Designing an antibody against a cytosolic protein from Fimbriimonas ginsengisoli

The target is a cytosolic protein, or possibly one domain of it, from the bacterium Fimbriimonas ginsengisoli. The site lies across a helix near the start of the chain, a longer helix near its end, and the loops beside them. The binder is an antibody Fv, the paired variable domains of a heavy and a light chain. All structures and binding outcomes here come from computation, not measurement.

Target sequence: MSISENVLWTLIRKEALGFGFKRQVPVGNYWLDFYCPEAKLCIEVDGEQHLLRADRDVRRDQALLEMGIKTIRVPSLDLFERTSAKVSAHLESITRECEQRSRRLRHEKRFGGER

Starting antibody: VH: QVQLQESGPGLVKPSQTLSLTCTVSAYSISGGDQWNWIRQHPGKGLEWIGYIFAGGYINYNPSLKSRVTISRDTSKNQFSLKLSSVTAADTAVYYCARLKGFRLLQSWGQGTTLTVSS VL: DIQMTQSPSSLSASVGDRVTITCRASQNIGSALAWYQQKPGKVPKPLIYSASSLQSGVPSRFSGSGSGTDFTLTISSLQPEDVATYFCHQTYSTPRTFGAGTKLELK

Predicted structure:
Amino acid sequence: MSISENVLWTLIRKEALGFGFKRQVPVGNYWLDFYCPEAKLCIEVDGEQHLLRADRDVRRDQALLEMGIKTIRVPSLDLFERTSAKVSAHLESITRECEQRSRRLRHEKRFGGER
Amino acid sequence: QVQLQESGPGLVKPSQTLSLTCTVSAYSISGGDQWNWIRQHPGKGLEWIGYIFAGGYINYNPSLKSRVTISRDTSKNQFSLKLSSVTAADTAVYYCARLKGFRLLQSWGQGTTLTVSS
Amino acid sequence: DIQMTQSPSSLSASVGDRVTITCRASQNIGSALAWYQQKPGKVPKPLIYSASSLQSGVPSRFSGSGSGTDFTLTISSLQPEDVATYFCHQTYSTPRTFGAGTKLELK
């Protein structure tokens, strides 16, 4: 687990965003850095090597989406900028996504039925 | 219940540095919530000054960034505001407030009035 | 910076009236909007978060709606204790910005 992943974990652990996250979650052939079951939301911390693997990451994200899991990607370099708006912008985006998706999923379960 | 209380001087001379402290009880400031400073000028709306949150991440209103410092003392469960080179335009009620889950200023201090007077 | 425009700036209504206050963002902010009530000499009190979610302990006559750029706070049946100034607040990005407020008075 990388230094930048540990930094993000300290910001989201213990339901800091109002939602529970798990670390290093296996789904199919993929390992998810962070996963919120309530929102079916994956968070990935991308190092600079992400640019070298862009096609593979797009395919991974689409495969997870077909399983109902959305991915938000956070550049690792952003996590080292202590006095910028970048980290807070990522956390704001993650929170909004969790809120929107958990409401939708809860509504579908209550009114759409599983049958 | 989370409680916030501002403390500091009520009167500051022009060109001096305002220093305010917010003491938080019943909840740790080391969590993921944002600990904000917000001010309300006489007869006007609210202005966000900045916040600090977990990991020591700080964000300032660009309009005040050159004069403002926000810091925390986690051992005392306190966070603080310093605003340098004050003028009459800085006269306001200053609030500390907790932004819960990046969505709501759920808990506010009682506010402390700062008057800048020559 | 995201500007928040509230209207009306002031409003008079009678007990039992349906009251509507609007807030417009200068850009799309999704649902990242909160509403607060401030009575004279008091601190702001949270009412609504995420555009439409009612804060615990807030009377059900308060409701919020809207997304994107246009948002509405509604009081379905005005009560005397609802006399206050109401502010919207965008939680989309920094710098955090507030509407200028709507002062609500009884006729």
């Amino acid at each position: 687990m990388s230094i930048s992943e540990n930094v993000l974990w300290t910001l989201i652990r213990k339901e800091a965003l109002g939602f529970g996250f798990k670390r290093q979650v296996p789904v199919g052939n993929y390992w998810l850095d962070f996963y919120c079951p309530e929102a079916k939301l994956c968070i990935e911390v991308d190092g600079e090597q992400h640019l070298l693997r862009a096609d593979r990451d797009v395919r991974r994200d689409q495969a997870l989406l077909e399983m109902g899991i959305k991915t938000i990607r956070v550049p690792s370099l952003d996590l080292f900028e202590r006095t910028s708006a970048k980290v807070s912008a990522h956390l704001e985006s993650i929170t909004r996504e969790c809120e929107q998706r958990s409401r939708r999923l809860r509504h579908e379960k209550r009114f759409g039925g599983e049958r | 219940q989370v409680q916030l209380q501002e403390s500091g001087p009520g009167l500051v001379k022009p060109s001096q540095t305002l220093s305010l402290t917010c003491t938080v009880s019943a909840y740790s400031i080391s969590g993921g919530d944002q600990w904000n400073w917000i001010r309300q000028h006489p007869g006007k709306g609210l202005e966000w000054i900045g916040y600090i949150f977990a990991g020591g991440y700080i964000n300032y209103n660009p309009s005040l960034k050159s004069r403002v410092t926000i810091s925390r003392d986690t051992s005392k469960n306190q966070f603080s505001l310093k605003l340098s080179s004050v003028t009459a335009a800085d006269t306001a009620v200053y609030y500390c407030a907790r932004l819960k889950g990046f969505r709501l200023l759920q808990s506010w201090g009682q506010g402390t009035t700062l008057t800048v007077s020559s | 910076d995201i500007q928040m425009t509230q209207s009306p700036s002031s409003l008079s209504a009678s007990v039992g009236d349906r009251v509507t206050i609007t807030c417009r963002a200068s850009q799309n902010i999704g649902s990242a909007l909160a509403w607060y009530q401030q009575k004279p000499g008091k601190v702001p009190k949270p009412l609504i978060y995420s555009a439409s979610s009612l804060q615990s302990g807030v009377p059900s006559r308060f409701s919020g709606s809207g997304s994107g750029t246009d948002f509405t706070l509604t009081i379905s049946s005005l009560q005397p204790e609802d006399v206050a100034t109401y502010f919207c607040h965008q939680t989309y990005s920094t710098p955090r910005t507030f509407g200028a407020g709507t002062k609500l008075e009884l006729k």

Antibody residues carry H: for the heavy chain or L: for the light chain, and are numbered sequentially along each. Residues without a prefix belong to the target. Each trial mutates the baseline, the best design so far.

1. H:p.Gly56Gln/H:p.Phe102Leu/L:p.Ser50Gln is predicted to impair binding severely. In the baseline, H:Phe102 in CDR-H3 rests against Leu17, Ser88, Leu91 and Glu92, while H:Gly56 only grazes Arg82 and L:Ser50 grazes Glu99 and Arg103. Leucine offers less surface than the aromatic ring, which may matter, but the variant has no reliable placement on the target and either glutamine could share the blame.

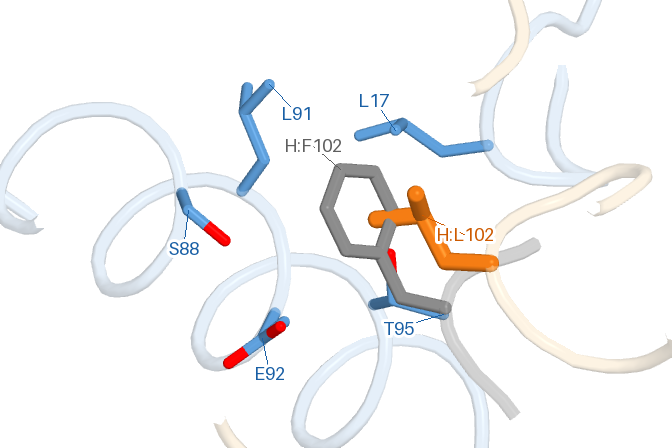
H:p.Phe102Leu beside Leu17, Ser88, Leu91, Glu92 and Thr95, with the old side chain gray, the new one orange and target residues blue. Here and below, any dashes link polar atoms that lie close in one sampled model; the discussion ignores those that don't recur across predictions.

2. H:p.Gly32Ala/H:p.Gly56Trp comes out ahead in the prediction. H:Ala32 in CDR-H1 turns a glancing contact with Ala16 into packing. H:Trp56 in CDR-H2 lies against Val7, Leu11 and Arg82, and hydrogen-bonds to Thr10 and, through its backbone, to Arg82. The antibody shifts, and H:Tyr57 leaves Leu11 and Leu79 for Thr83 and Ser84. Covering nonpolar surface that glycine cannot reach is a plausible source of the gain, though this trial does not separate the two mutations. Both enter the baseline.

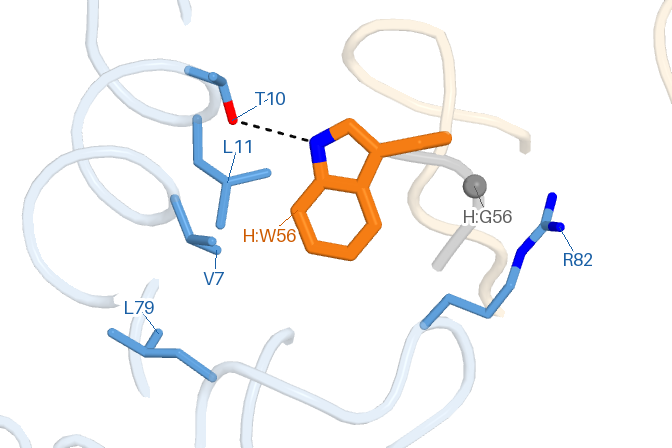
H:p.Gly56Trp with Val7, Thr10, Leu11, Leu79 and Arg82.

3. With H:p.Ile58Ser/L:p.Ser31Leu, the antibody is less likely to bind, by the model. H:Ile58 makes a backbone-to-backbone hydrogen bond with Arg82, which serine fails to keep, perhaps because the branched isoleucine helps hold the backbone in shape. In CDR-L1, L:Leu31 gains packing on Arg103. Elsewhere, hydrogen bonds to Ser88 and Glu99 appear and one from L:Thr94 to Glu92 disappears. The baseline stays.

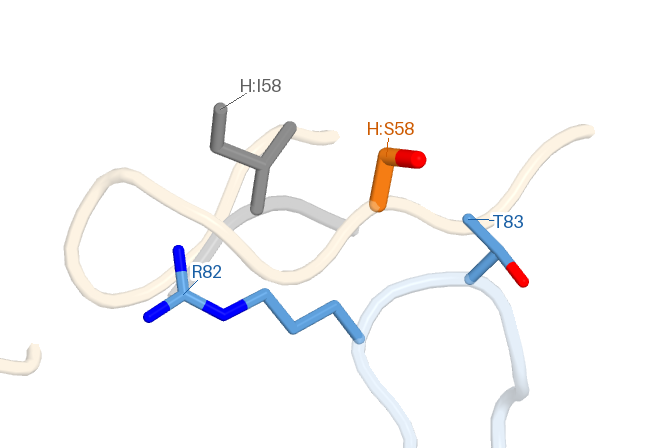
H:p.Ile58Ser next to Arg82 and Thr83.

4. H:p.Gly101Phe falls behind in the prediction and is set aside. The glycine in CDR-H3 skims the target loop from Glu15 to Gly18. Phenylalanine packs on Gly18, and neighboring H:Phe102 picks up Glu92. These added contacts do not explain the decline.

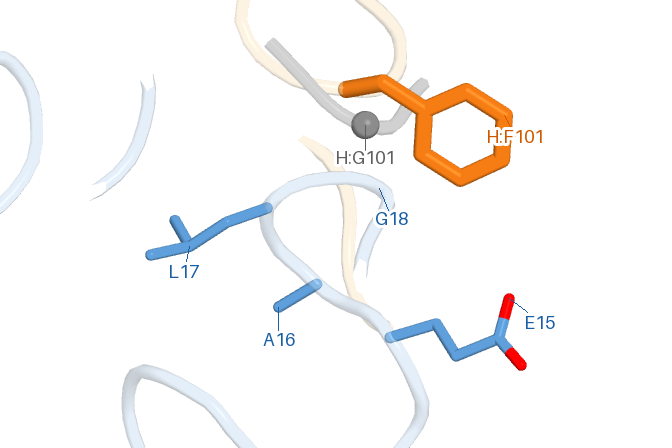
H:p.Gly101Phe alongside Glu15, Ala16, Leu17 and Gly18.

5. H:p.Phe53Trp/L:p.Thr94Asp is much less likely to bind, by the model, which cannot settle on a pose. H:Phe53 sits among Leu11, Ala16, Leu17 and Leu91, a hydrophobic patch where a larger ring may not fit. L:Thr94 hydrogen-bonds to Glu92, so aspartate there could bring two negative charges together. Either could account for the result.

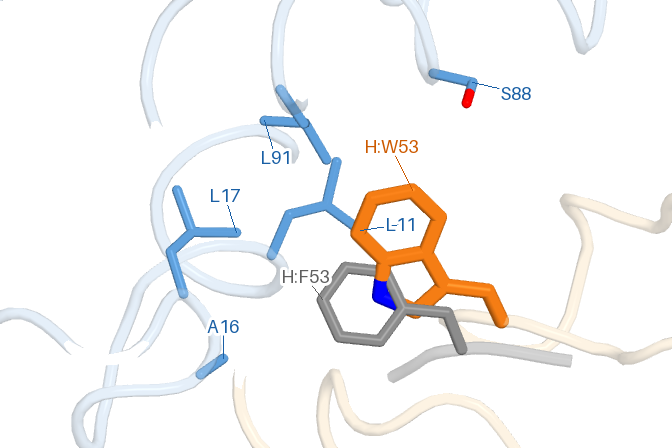
H:p.Phe53Trp among Leu11, Ala16, Leu17, Ser88 and Leu91.

6. H:p.Ala32Met/H:p.Arg103Tyr lands far behind in the prediction, with no dependable pose. H:Ala32 is already against Ala16, so the longer methionine may crowd that loop. Tyrosine also lacks the positive charge that lets H:Arg103 form a salt bridge with Glu99. The two effects cannot be told apart here.

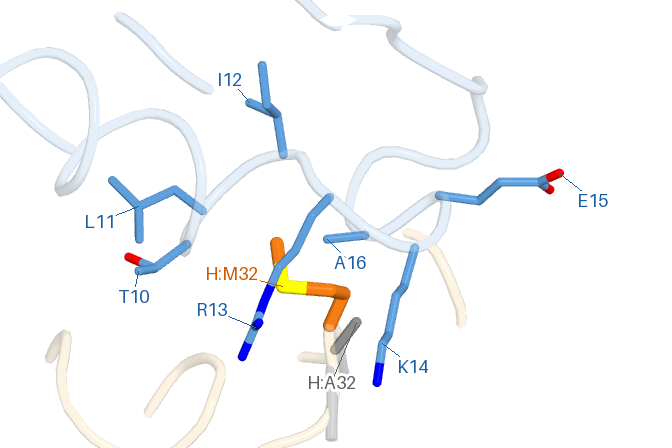
H:p.Ala32Met, laid onto the baseline pose, near the target stretch from Thr10 to Ala16.

7. L:p.Tyr92Trp leaves predicted binding about the same. Like tyrosine, tryptophan at this CDR-L3 position packs on the target's Arg96 and hydrogen-bonds to it through the backbone. Either aromatic ring seems to give the arginine a suitable surface, and the baseline keeps tyrosine.

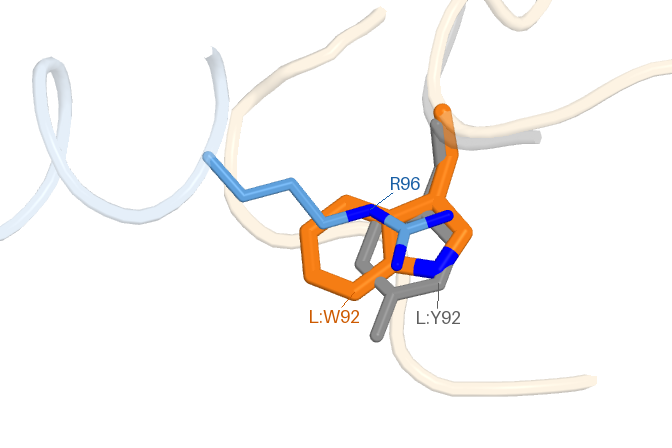
L:p.Tyr92Trp against the target's Arg96.

8. L:p.Ser53Lys/L:p.Ser93Asn comes out level in the prediction and is not kept. Position L:53 in CDR-L2 makes no lasting contact with either side chain. L:Ser93 brushes Glu92 and Arg96, and asparagine brushes only Glu92. H:Phe102 gains packing on Glu92 while L:Thr94 loses its hydrogen bond to it, which suggests that this bond is not essential.

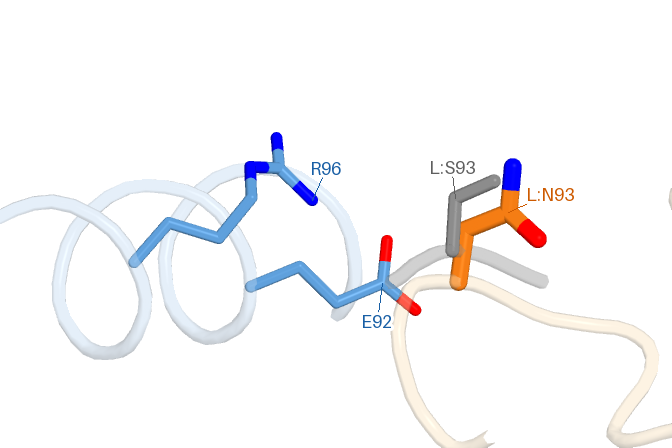
L:p.Ser93Asn near Glu92 and Arg96.

9. For H:p.Tyr57Lys/H:p.Ile58Thr, the prediction is sharply impaired binding. H:Tyr57 packs on Arg82, Thr83, Val87 and Ser88 and hydrogen-bonds to the backbone of Ser84 and Ser88, while H:Ile58 pairs with the backbone of Arg82. No convincing pose survives the double mutation. Lysine would put a positive charge near both Arg82 and the nonpolar Val87, probably a poor match, although threonine may contribute too.

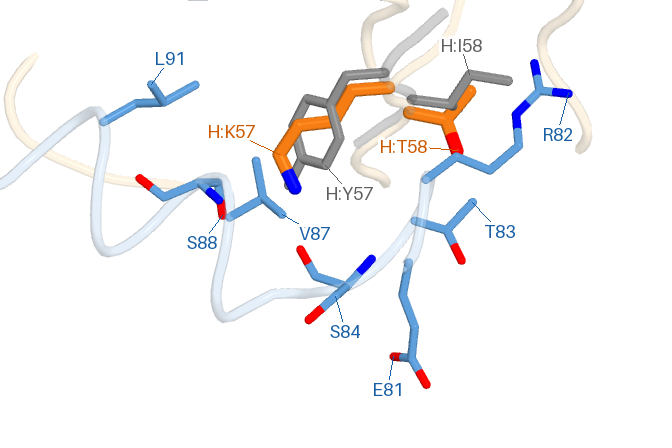
H:p.Tyr57Lys/H:p.Ile58Thr, laid onto the baseline pose, with Arg82, Thr83, Ser84, Val87 and Ser88.

10. H:p.Arg103Glu/L:p.Tyr92Phe makes the antibody far less likely to bind, by the model, and its placement is uncertain. Glutamate replaces the salt bridge to Glu99 with a likely repulsion. Phenylalanine removes only the hydroxyl from the ring that rests on Arg96. Since tryptophan is tolerated there, the charge reversal is the stronger suspect, but it is not tested alone.

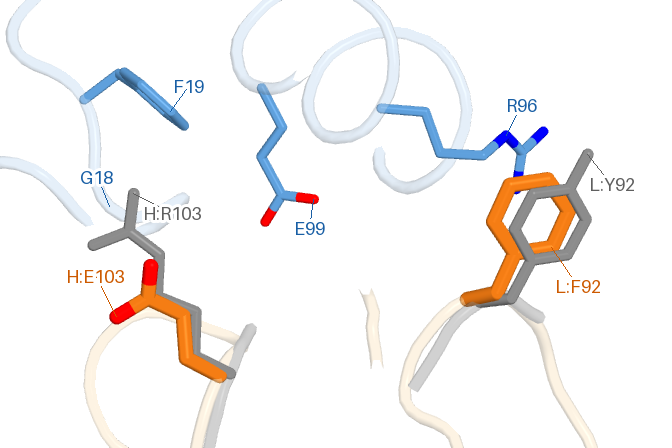
H:p.Arg103Glu/L:p.Tyr92Phe, laid onto the baseline pose, with Gly18, Phe19, Arg96 and Glu99.

11. H:p.Tyr57Asn/H:p.Gly101Arg/H:p.Arg103Ile is predicted to impair binding. H:Asn57 hydrogen-bonds to Ser84 and Ser88 but gives up the tyrosine's packing on Arg82, Thr83, Val87 and Ser88. H:Arg101 gains a salt bridge with Glu15 and packs on Gly18, while H:Ile103 loses the bridge to Glu99. The pose shifts, and H:Trp56 loses its hydrogen bonds to Thr10 and Arg82. The new polar contacts apparently fail to cover the losses, and the baseline stands.

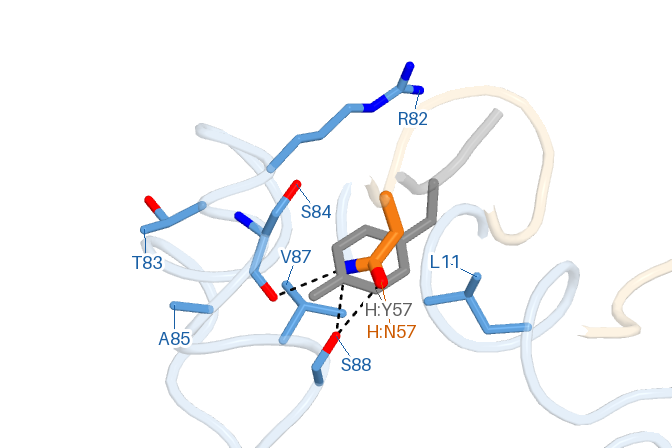
H:p.Tyr57Asn with Leu11, Arg82, Thr83, Ser84, Val87 and Ser88.

12. H:p.Tyr57Ile is predicted to improve binding greatly. Isoleucine gives up the tyrosine's hydrogen bonds and packs on Leu11, Val87 and Ser88, touching both helices. H:Trp56 loses its bonds to Thr10 and Arg82 but gains packing on Ser84 and Val87, and the backbone of H:Ile58 now bonds to Ser84. A compact hydrophobic side chain seems to suit this spot better than a bulky ring or a polar group, perhaps by letting the loop settle closer. The mutation joins the baseline.

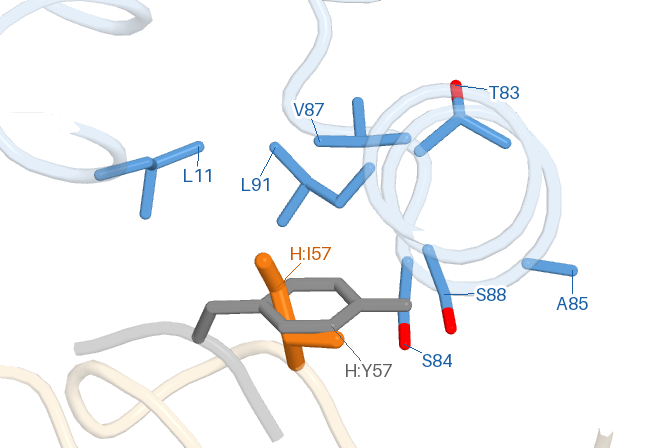
H:p.Tyr57Ile with Leu11, Ser84, Val87, Ser88 and Leu91.

13. H:p.Gly101Phe/H:p.Phe102Trp/L:p.Ser53Lys is more likely to bind, by the model. H:Trp102 keeps the packing on Leu17, Leu91 and Thr95, adds packing and a hydrogen bond at Glu92, and pairs its backbone with that of Ala16. H:Phe101 rests on Gly18, H:Arg103 lets go of Gly18 and Phe19, and L:Lys53 still has no stable contact. Tryptophan, a broad ring with a hydrogen-bond donor, is the likeliest contributor, since the other two mutations bring no gain in trials 4 and 8. Those trials use an earlier baseline, however, so the credit is uncertain. All three are carried forward.

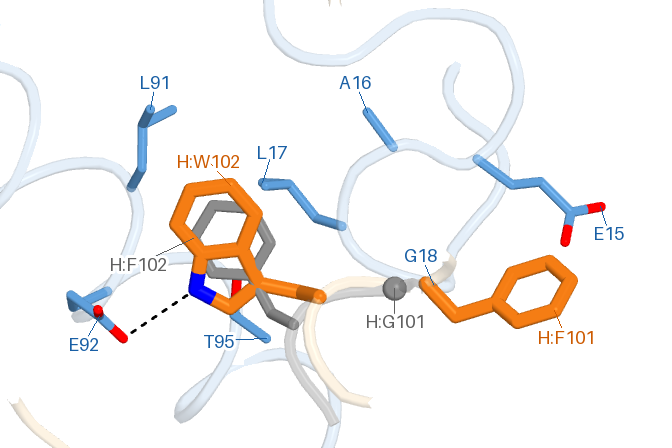
H:p.Gly101Phe/H:p.Phe102Trp with Ala16, Leu17, Gly18, Leu91, Glu92 and Thr95.

14. L:p.Ser93Ala makes no real difference to predicted binding. Serine and alanine both only skim Arg96, so the hydroxyl appears to do little at the interface. The baseline retains serine.

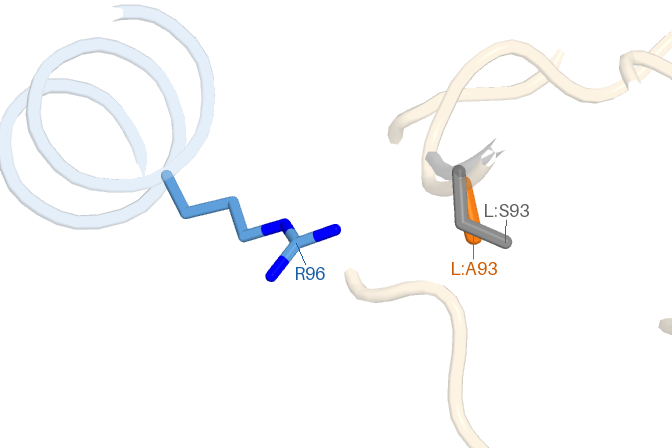
L:p.Ser93Ala beside the target's Arg96.

15. H:p.Phe101Val/H:p.Trp102Glu/L:p.Ser31Gly comes out far behind in the prediction and yields no trustworthy pose. Glutamate replaces the ring covering Leu17, Leu91 and Thr95 with a negative charge close to Glu92, which is probably costly. Valine also shrinks the side chain on Gly18, and glycine removes the hydroxyl that L:Ser31 uses to bond to the target's Arg103, so the loss may be shared.

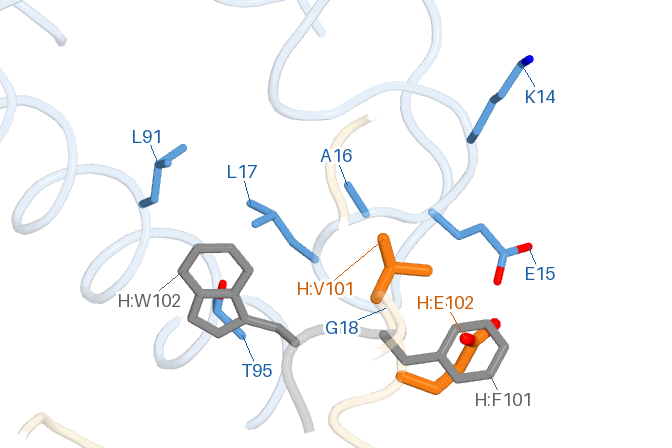
H:p.Phe101Val/H:p.Trp102Glu, laid onto the baseline pose, with Glu15, Ala16, Leu17, Gly18, Leu91 and Thr95.

16. H:p.Arg103Val/L:p.Tyr92Met is predicted to impair binding and is dropped. Valine loses the salt bridge to Glu99 and finds no other steady partner. L:Met92 packs on Arg96 and Glu99 but lacks the backbone hydrogen bond to Arg96. H:Trp102 also loses its hold on Glu92, and new bonds from L:Ser31 to Glu99 apparently do not compensate. Every replacement of H:Arg103 has fallen behind, though always alongside other mutations.

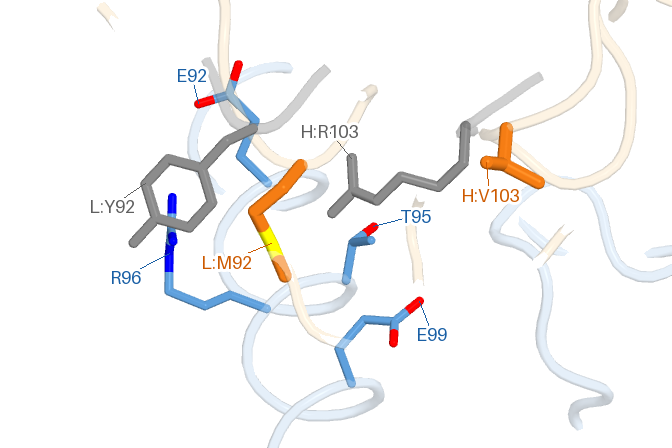
H:p.Arg103Val/L:p.Tyr92Met with Glu92, Thr95, Arg96 and Glu99.

17. With H:p.Trp56Gly, the antibody is much less likely to bind, by the model. Tryptophan covers Val7, Leu11, Arg82, Ser84 and Val87, whereas glycine makes no lasting contact. Neighboring H:Ile57 also comes away from Leu11 and Ser88. This single reversion isolates the value of H:Trp56 in this baseline and suggests that it also helps seat its neighbor. The tryptophan stays.

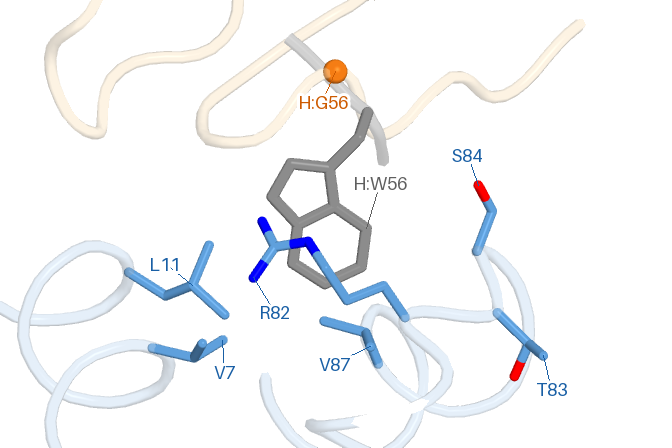
H:p.Trp56Gly with Val7, Leu11, Arg82, Ser84 and Val87.

The best design is the one from trial 13, which carries H:p.Gly32Ala/H:p.Gly56Trp/H:p.Tyr57Ile/H:p.Gly101Phe/H:p.Phe102Trp/L:p.Ser53Lys. It is predicted to bind far better than the starting antibody, and its interface is modelled with confidence.

Final antibody: VH: QVQLQESGPGLVKPSQTLSLTCTVSAYSISGADQWNWIRQHPGKGLEWIGYIFAGWIINYNPSLKSRVTISRDTSKNQFSLKLSSVTAADTAVYYCARLKFWRLLQSWGQGTTLTVSS VL: DIQMTQSPSSLSASVGDRVTITCRASQNIGSALAWYQQKPGKVPKPLIYSASKLQSGVPSRFSGSGSGTDFTLTISSLQPEDVATYFCHQTYSTPRTFGAGTKLELK

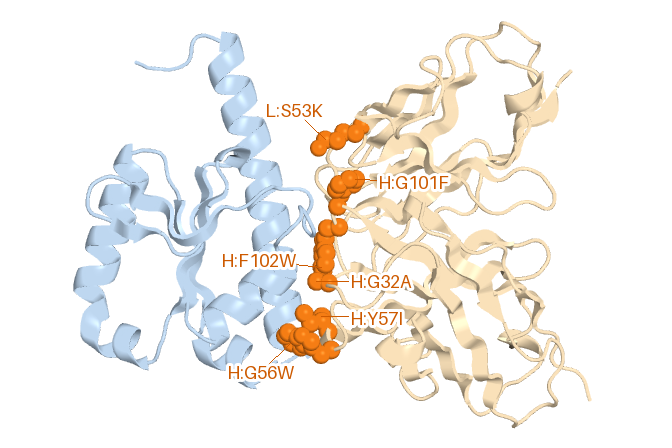
The whole final complex, with the target pale blue, the antibody pale orange and side chains that differ from the start shown as orange spheres.

Above all, the predictions favor hydrophobic cover for the surface formed by Val7, Leu11, Val87 and Leu91. The firmest evidence, from single mutations, supports a large aromatic residue at H:56 and a compact branched one at H:57. Beside them, H:Phe53 packs on Leu11 and Leu91, the backbone of H:Ile58 bonds to Ser84, and H:Asn59 bonds to Ser88. Tryptophan at H:102 appears to extend the cover over Leu17 and Thr95 while bonding to Glu92. Phenylalanine at H:101 is favored only in combination.

Along the long helix, the predictions favor complementary charge, with H:Arg103 facing Glu99 and L:Arg96 facing Glu92. An aromatic residue at L:92 suits the target's Arg96, while L:53 and L:93 seem tolerant of change. The clearest thing to avoid is stripping the ring from H:56. With less certainty, because these mutations come in groups, the predictions also argue against acidic residues near Glu92 or Glu99, polar or charged side chains at H:57, small polar ones at H:58, and extra bulk at H:32 or H:53.